# Fitting an antibody to a PilZ domain-containing protein

An arginine sits in a loop of the target, a PilZ domain-containing protein from Rhodanobacteraceae, offering a charged tip to pair with and a long stem to lie against. The binder facing it is an antibody Fv.

Target: MTAKVIPLEQRRAPRKRAAASPLVTDTISARPLGHLCNLSASGVLLIAPGRPRSEAVFQVRLPLGESPAAAIELGLQEQWHQAANAGQVWVGYRIIAIAPQDAVTLVQWLQRA

Starting antibody: VH: QVQLQESGPGLVKPSETLSLTCTVSGFSLTKYDIHWVRQAPGKGLEWLGVIYGDGDTDYNTPFTSRLTISVDTSKNQFSLKLSSVTAADTAVYYCARAVYGALEHWGQGTLVTVSS VL: EIVLTQSPDFQSVTPKEKVTITCRASQSVISALHWYQQKPDQSPKLLIKHASTLHSGIPSRFSGSGSGTDFTLTINSLEAEDAATYYCQQTFSYTSTFGQGTKLEIK

Backbone model:
Amino acid sequence: MTAKVIPLEQRRAPRKRAAASPLVTDTISARPLGHLCNLSASGVLLIAPGRPRSEAVFQVRLPLGESPAAAIELGLQEQWHQAANAGQVWVGYRIIAIAPQDAVTLVQWLQRA
Amino acid sequence: QVQLQESGPGLVKPSETLSLTCTVSGFSLTKYDIHWVRQAPGKGLEWLGVIYGDGDTDYNTPFTSRLTISVDTSKNQFSLKLSSVTAADTAVYYCARAVYGALEHWGQGTLVTVSS
Amino acid sequence: EIVLTQSPDFQSVTPKEKVTITCRASQSVISALHWYQQKPDQSPKLLIKHASTLHSGIPSRFSGSGSGTDFTLTINSLEAEDAATYYCQQTFSYTSTFGQGTKLEIK
Repeated sequence: MTAKVIPLEQRRAPRKRAAASPLVTDTISARPLGHLCNLSASGVLLIAPGRPRSEAVFQVRLPLGESPAAAIELGLQEQWHQAANAGQVWVGYRIIAIAPQDAVTLVQWLQRA
Repeated sequence: QVQLQESGPGLVKPSETLSLTCTVSGFSLTKYDIHWVRQAPGKGLEWLGVIYGDGDTDYNTPFTSRLTISVDTSKNQFSLKLSSVTAADTAVYYCARAVYGALEHWGQGTLVTVSS
Repeated sequence: EIVLTQSPDFQSVTPKEKVTITCRASQSVISALHWYQQKPDQSPKLLIKHASTLHSGIPSRFSGSGSGTDFTLTINSLEAEDAATYYCQQTFSYTSTFGQGTKLEIK
């Protein structure tokens, strides 16, 4: 008898994997936060080369394609972080702010295959 | 259009400080990071450091004690100072602007020779 | 420090042939890996960004592939103007690094 693994859904919104792993940057300091792993209507997962900055809240820019118009700005709040391989860190964020124009761009990105 | 242009002294004596400027136009100085890269004659590219839009910096580890990168927003200029130079610091020095990490825009480079 | 090792260091190639250059990272850089071309007495020029994205204005004979630690730059149907030195760069870490370079010459 073979046990099957059943994937768990996210509790709030389905996530979409960002295969390109684009760089997410702090709009105030221009410093890199980390690279995008996945994204939903309410959350962002990044991978970073080291421990996250001590601030709990960030204003960030996130490119969703090659066009400058495809970049969106988000307010993010850290929810958790976890050590990964080679000193890397997974960081989970909640989206706490998004302008209406960028929200449309995000929804369109999430709906693409 | 984005433009970057390096300028510097050409010749610097050993033990002195190398000072370079990168004059920029076509973008907001506070929204992009500027990188410095050098290349010794016949050698590969060596990343030196970066200055971010808030004036904070990261330096390549061998240079942390000798390298200073700064910005003068009133002159649209970035500066590099490298102290206590030796012949090993003879190189072409580039400034470049990154877009999401990739160095999309480069200056023409300026040669600095360290010689007595 | 993340070390990037390119292969080969040097290659003499025939026009119209396919050329493959590799870049190996000492640890994962995910897709934060970029390729540059540099001709003698010129500034480096970005070819491929983020492992596989062709930069604007670069001919389609150039392509990039890979993720993690193993990356490849490919030149399909080499042209004479492609004689240059090629560099990979990682920008995953806060301190960036370049590979040692690969010089291509035309036979």

All structures and binding outcomes here are computational predictions, and none has been measured. Numbering runs sequentially along each chain, without an antibody scheme. Antibody residues are marked heavy-chain or light-chain, and unmarked residues are the target's.

That arginine, Arg31, initially pairs with heavy-chain Asp56 and Asp58, while light-chain Phe92 rests among His35, Ile47, Ala48, Pro49 and Gln88. Each candidate is built from the incumbent, the best design so far, and compared with it.

## The Arg31 loop and the Pro49 patch

Q: Is a candidate with heavy-chain Y52R and D58E plus light-chain S28A likely to gain or lose affinity?

A: Likely to lose a great deal. No reliable complex emerges. Heavy-chain Tyr52 lies against Arg31 and Pro32, so an arginine there may be repelled, though the other mutations could share the blame.

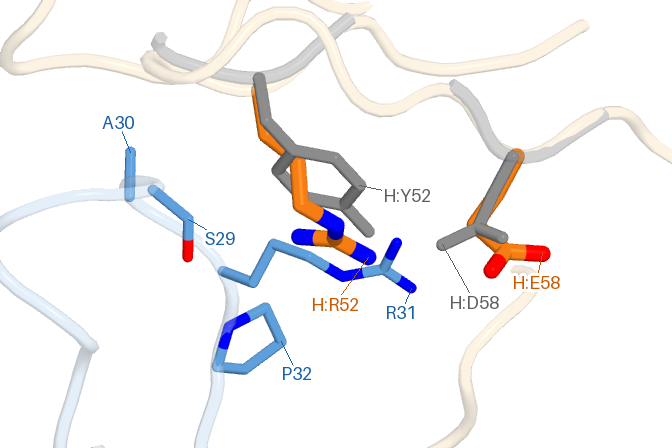
Heavy-chain Y52R and D58E are overlaid on the earlier pose, with old side chains gray, new ones orange and target Ser29 to Pro32 blue. In every panel, a dashed line is a polar contact in that particular model; some don't hold up in repeat predictions, and the text doesn't count them.

Q: Should I expect light-chain K49H, F92L and S93W to leave binding intact, or change it?

A: Expect a change, much for the worse. The antibody cannot be placed with confidence. Both the aromatic packing of light-chain Phe92 and the salt bridge from light-chain Lys49 to Glu66 are plausible casualties.

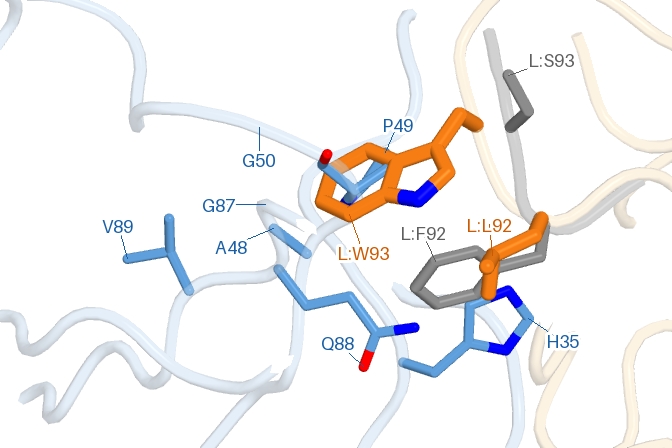
Light-chain F92L and S93W are overlaid on the earlier pose near target His35, Pro49 and Gln88.

Q: Do light-chain S28Y, I30H and S93L improve on the incumbent?

A: No, they are a long predicted step backward. The binding geometry becomes uncertain. Enlarging the serines beside Gln88 and Pro49 may cause crowding, while the isoleucine against His35 gives way to a more polar residue.

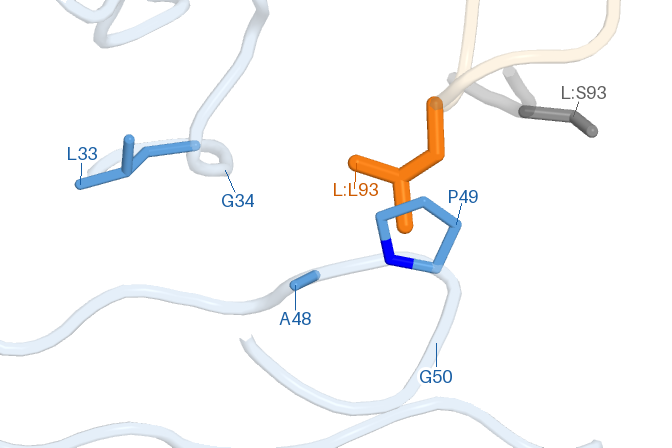
Light-chain S93L is overlaid on the earlier pose near target Ala48, Pro49 and Gly50.

Q: Which way does light-chain A32L shift affinity?

A: Downward; affinity likely drops sharply. The alanine only grazes His35, yet leucine leaves no convincing fit, suggesting little spare room.

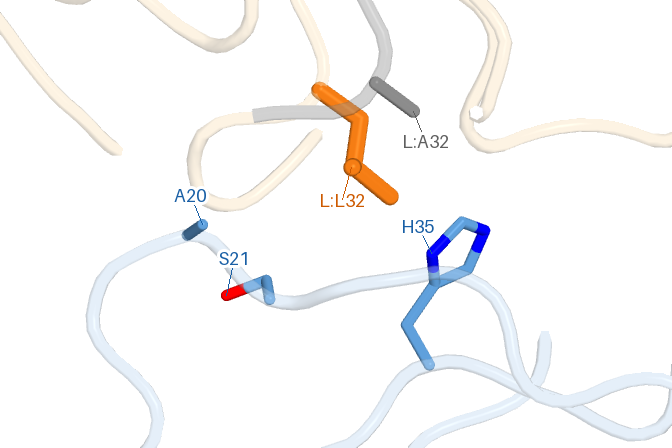
Light-chain A32L appears with target Ala20, Ser21 and His35.

Q: Is light-chain Y94R positive, negative or null for affinity?

A: Strongly negative, most likely. Tyrosine leans on Pro32 and Pro49, whereas arginine yields no dependable arrangement. Proline rings pack well against aromatic faces, which a flexible, charged chain probably cannot replace.

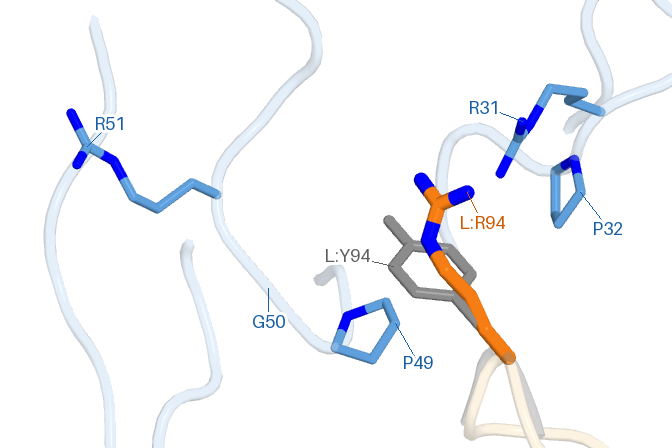
Light-chain Y94R is overlaid on the earlier pose near target Pro32, Pro49 and Arg51.

## The heavy-chain loops and their neighbours

Q: Is a candidate with heavy-chain Y52W and Y100E predicted to gain or lose affinity?

A: Predicted to gain, and this candidate becomes the incumbent. Tryptophan covers Arg31 and Pro32 with a broader ring, while glutamate trades tyrosine's packing against Leu23 and Pro63 for a salt bridge to Arg61. Either could explain the gain. Meanwhile, light-chain Ser31 gains hydrogen bonds to the Ala20 and Ser21 backbone, and light-chain Ile30 leaves His35.

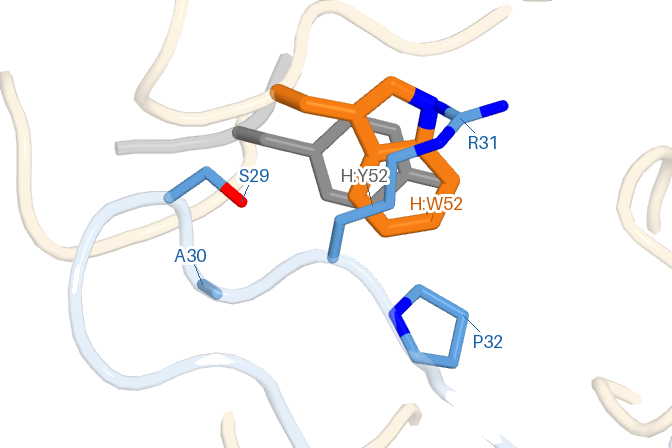
Heavy-chain Y52W appears with target Arg31 and Pro32.

Q: Should I expect heavy-chain K31L and W52Y to change binding?

A: Yes, predicted binding becomes far worse. Leucine cannot make lysine's hydrogen bond to the Thr27 backbone and merely brushes Thr27 and Ala30. Tyrosine still meets Arg31 and Pro32, but light-chain Ser31 loses both new bonds. The two mutations' costs cannot be separated.

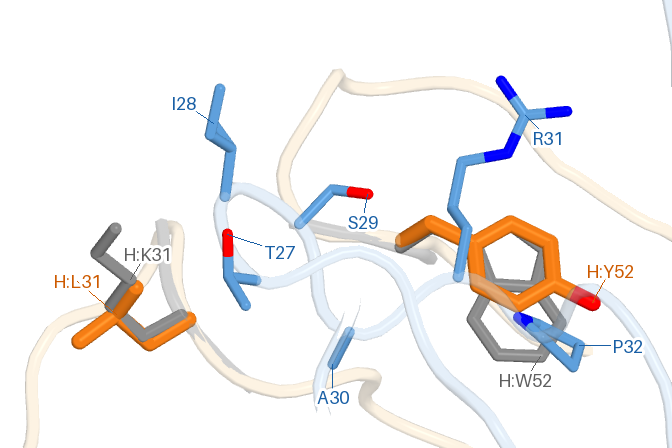
Heavy-chain W52Y and K31L appear with target Thr27 to Pro32.

Q: Is heavy-chain G53S with light-chain S31G and Y94L an improvement?

A: No, it is a large predicted setback. No trustworthy complex forms in the model. The light chain gives up a hydrogen-bonding hydroxyl and an aromatic ring, and either may matter. The new serine's effect near Ser29 is unknown.

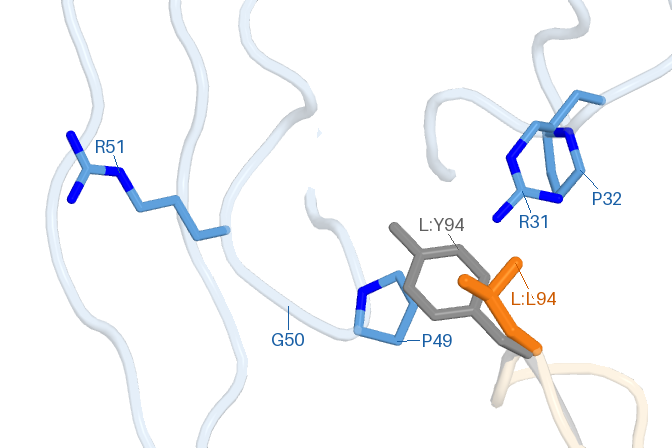
Light-chain Y94L is overlaid on the earlier pose near target Pro32 and Pro49.

Q: In which direction do heavy-chain D58W and light-chain T53K move affinity?

A: Downward; affinity likely drops. Tryptophan forfeits the aspartate's salt bridge to Arg31 and finds no lasting partner, although heavy-chain Asp54 picks up that arginine. Lysine presses against Glu66, which threonine hardly reaches, but forms no salt bridge. Light-chain Ser31 again loses its bonds to the target backbone.

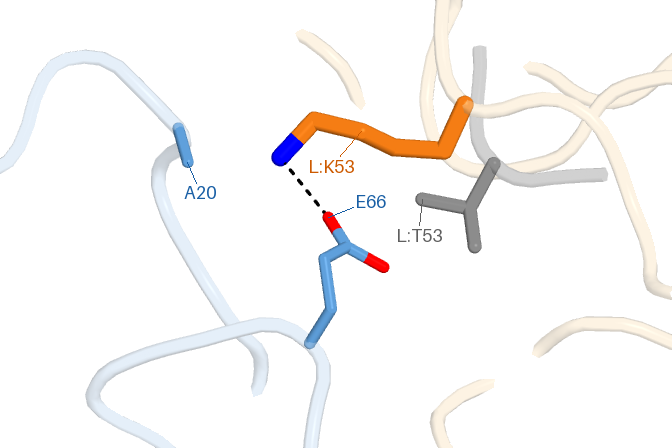
Light-chain T53K appears with target Ala20 and Glu66.

Q: Does heavy-chain G53L rate as positive, negative or null for affinity?

A: Positive, most likely, and it is carried forward. Leucine keeps glycine's backbone hydrogen bond with Ser29 and adds packing against Ile28, Ser29 and Ala30. The extra buried surface probably outweighs losses elsewhere, including light-chain Tyr94's contact with Pro32.

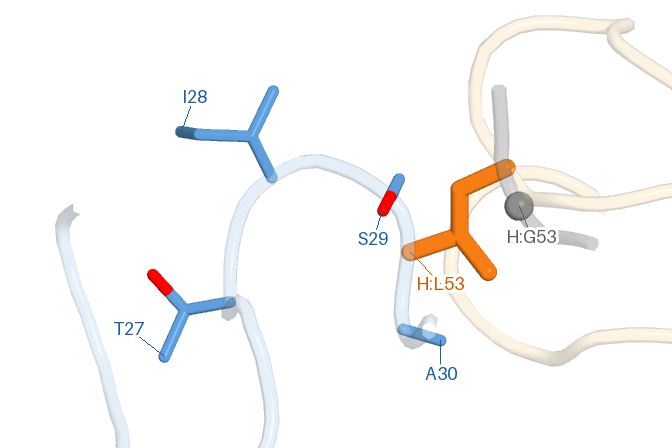
Heavy-chain G53L appears with target Thr27 to Ala30.

## Around His35 and Ala30

Q: Is a candidate with heavy-chain W52Q and light-chain F92N likely to gain or lose affinity?

A: Likely to lose heavily. Its placement is unresolved. Smaller, polar amides replace the rings against Ala30 to Pro32 and the Pro49 patch, plausibly undermining both chains' packing.

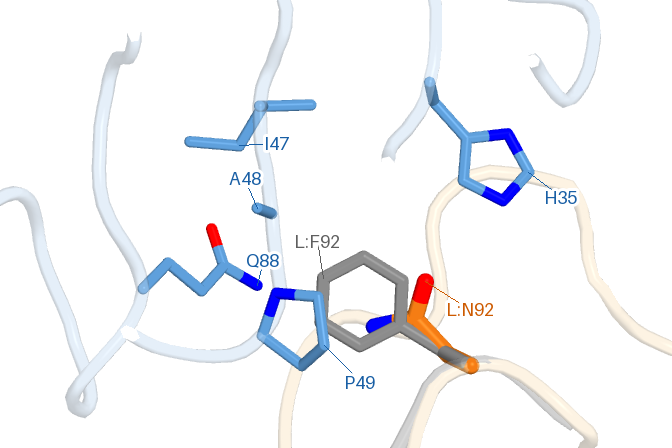
Light-chain F92N is overlaid on the earlier pose near target His35, Pro49 and Gln88.

Q: Should I expect light-chain F92L alone to leave binding intact?

A: No, expect a change for the worse. Phenylalanine nestles against His35, Ala48, Pro49 and Gln88, while leucine only skims this patch. Being hydrophobic seems insufficient without the ring's reach and flat shape.

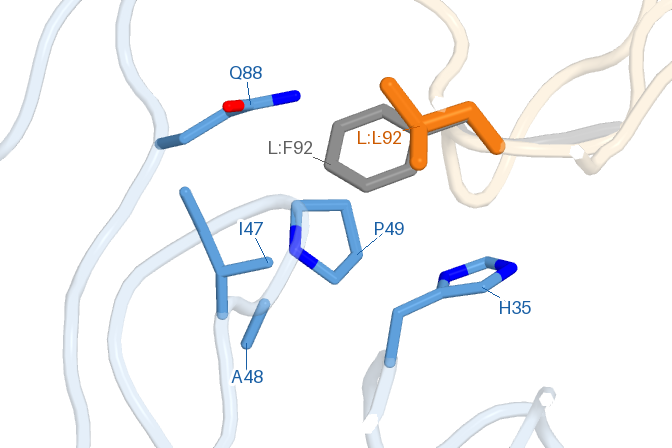
Light-chain F92L appears with target His35, Pro49 and Gln88.

Q: Does heavy-chain D33F with light-chain I30T and F92L improve on the incumbent?

A: No, it is predicted to fall far behind. There is no convincing docked structure. Beyond the cost already seen for light-chain F92L, threonine may weaken the packing that isoleucine provides against His35 and Ile47, and the new phenylalanine may crowd Ala30.

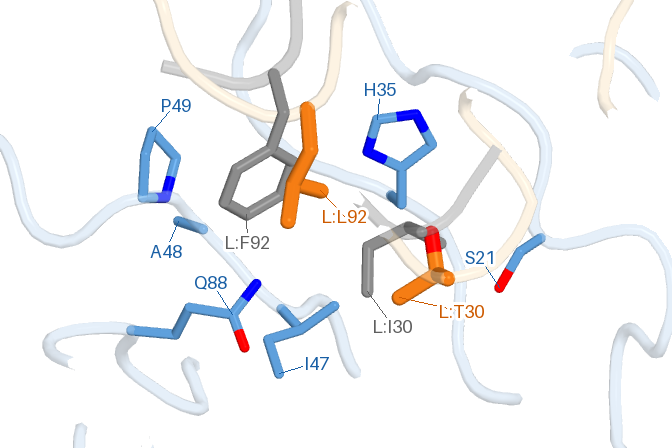
Light-chain F92L and I30T appear with target His35, Ile47 and Pro49.

Q: Which way do heavy-chain D33S and G101Q plus light-chain A32G shift affinity?

A: Upward; affinity likely rises, and all three are kept. Where glycine has no stable contact, heavy-chain Gln101 reaches Leu23 and Pro32 and hydrogen-bonds to the Ala30 backbone. The two shortened residues still only graze Ala30 and His35, while light-chain Ser31 gains a hydrogen bond to His35. Glutamine is a plausible contributor, but it is not tested alone.

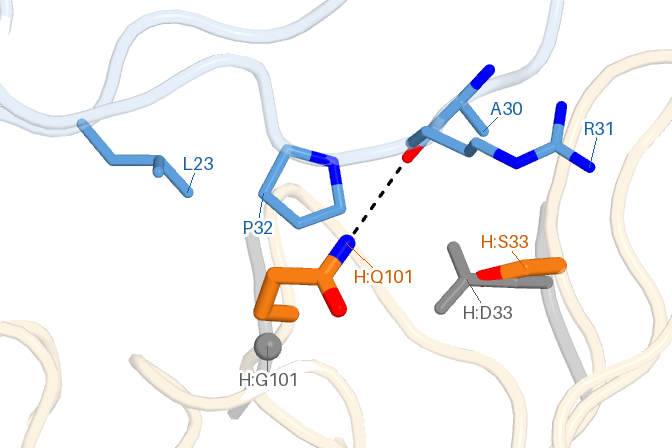
Heavy-chain G101Q and D33S appear with target Leu23, Ala30 and Pro32.

## The rim of the interface

Q: Is heavy-chain D54Q with light-chain G32H and Y94N positive, negative or null for affinity?

A: Very negative, most likely. The model settles on no clear arrangement. Histidine may overfill the space beside His35, asparagine removes the ring against Pro49 and Gly50, and glutamine erases a negative charge near Arg31.

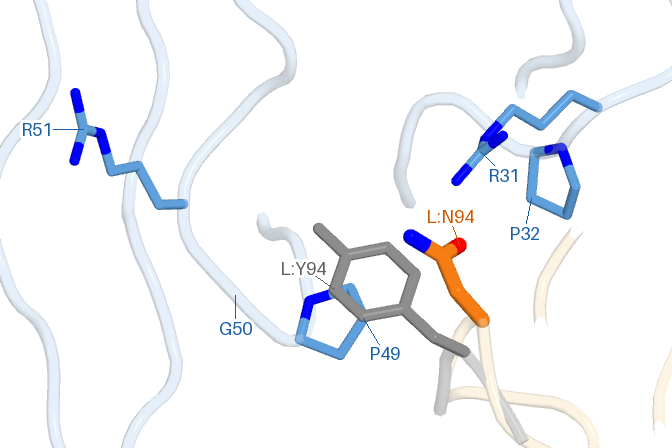
Light-chain Y94N appears with target Pro32, Pro49 and Gly50.

Q: Is a candidate with heavy-chain G55E and V99D plus light-chain T91G expected to gain or lose affinity?

A: Expected to gain, so the incumbent takes all three mutations. None of these positions touches the target consistently before or after, so contacts do not explain the gain.

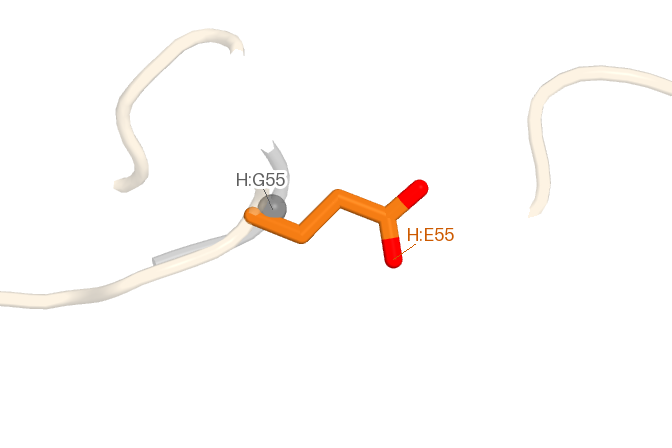
Heavy-chain G55E appears with no target residue close enough to draw.

## The whole interface

This last candidate is the best overall, with a confidently modelled interface and far better predicted binding than the start. It carries heavy-chain D33S, Y52W, G53L, G55E, V99D, Y100E and G101Q, plus light-chain A32G and T91G.

Final antibody: VH: QVQLQESGPGLVKPSETLSLTCTVSGFSLTKYSIHWVRQAPGKGLEWLGVIWLDEDTDYNTPFTSRLTISVDTSKNQFSLKLSSVTAADTAVYYCARADEQALEHWGQGTLVTVSS VL: EIVLTQSPDFQSVTPKEKVTITCRASQSVISGLHWYQQKPDQSPKLLIKHASTLHSGIPSRFSGSGSGTDFTLTINSLEAEDAATYYCQQGFSYTSTFGQGTKLEIK

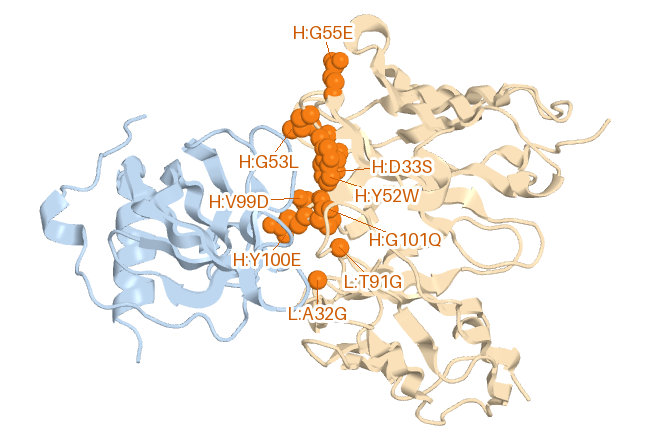
The final complex shows the target in pale blue, the antibody in pale orange and side chains that differ from the start as orange spheres.

The predictions favor hydrophobic packing along the Arg31 loop, with acids nearby. Heavy-chain Trp52 and Leu53 cover Ile28 to Pro32, and heavy-chain Gln101 also meets Pro32. Heavy-chain Asp54 and Asp56 pair with Arg31, the latter also with Arg53, while heavy-chain Glu100 pairs with Arg61.

Around Pro49, they favor aromatic rings at light-chain positions 92 and 94, each supported by a single mutation. Light-chain Ile30 supplies a hydrophobic surface for His35 and Ile47. Polar light-chain Gln27, Ser28 and Ser31 add hydrogen bonds, the first to Ala86, the second to Gln88 and the third to Ser21 and His35.

The predictions disfavor losing either light-chain ring or adding bulk at light-chain position 32. Less certainly, since the evidence comes from combined mutations, they also discourage arginine or glutamine at heavy-chain position 52 and removing acids near Arg31.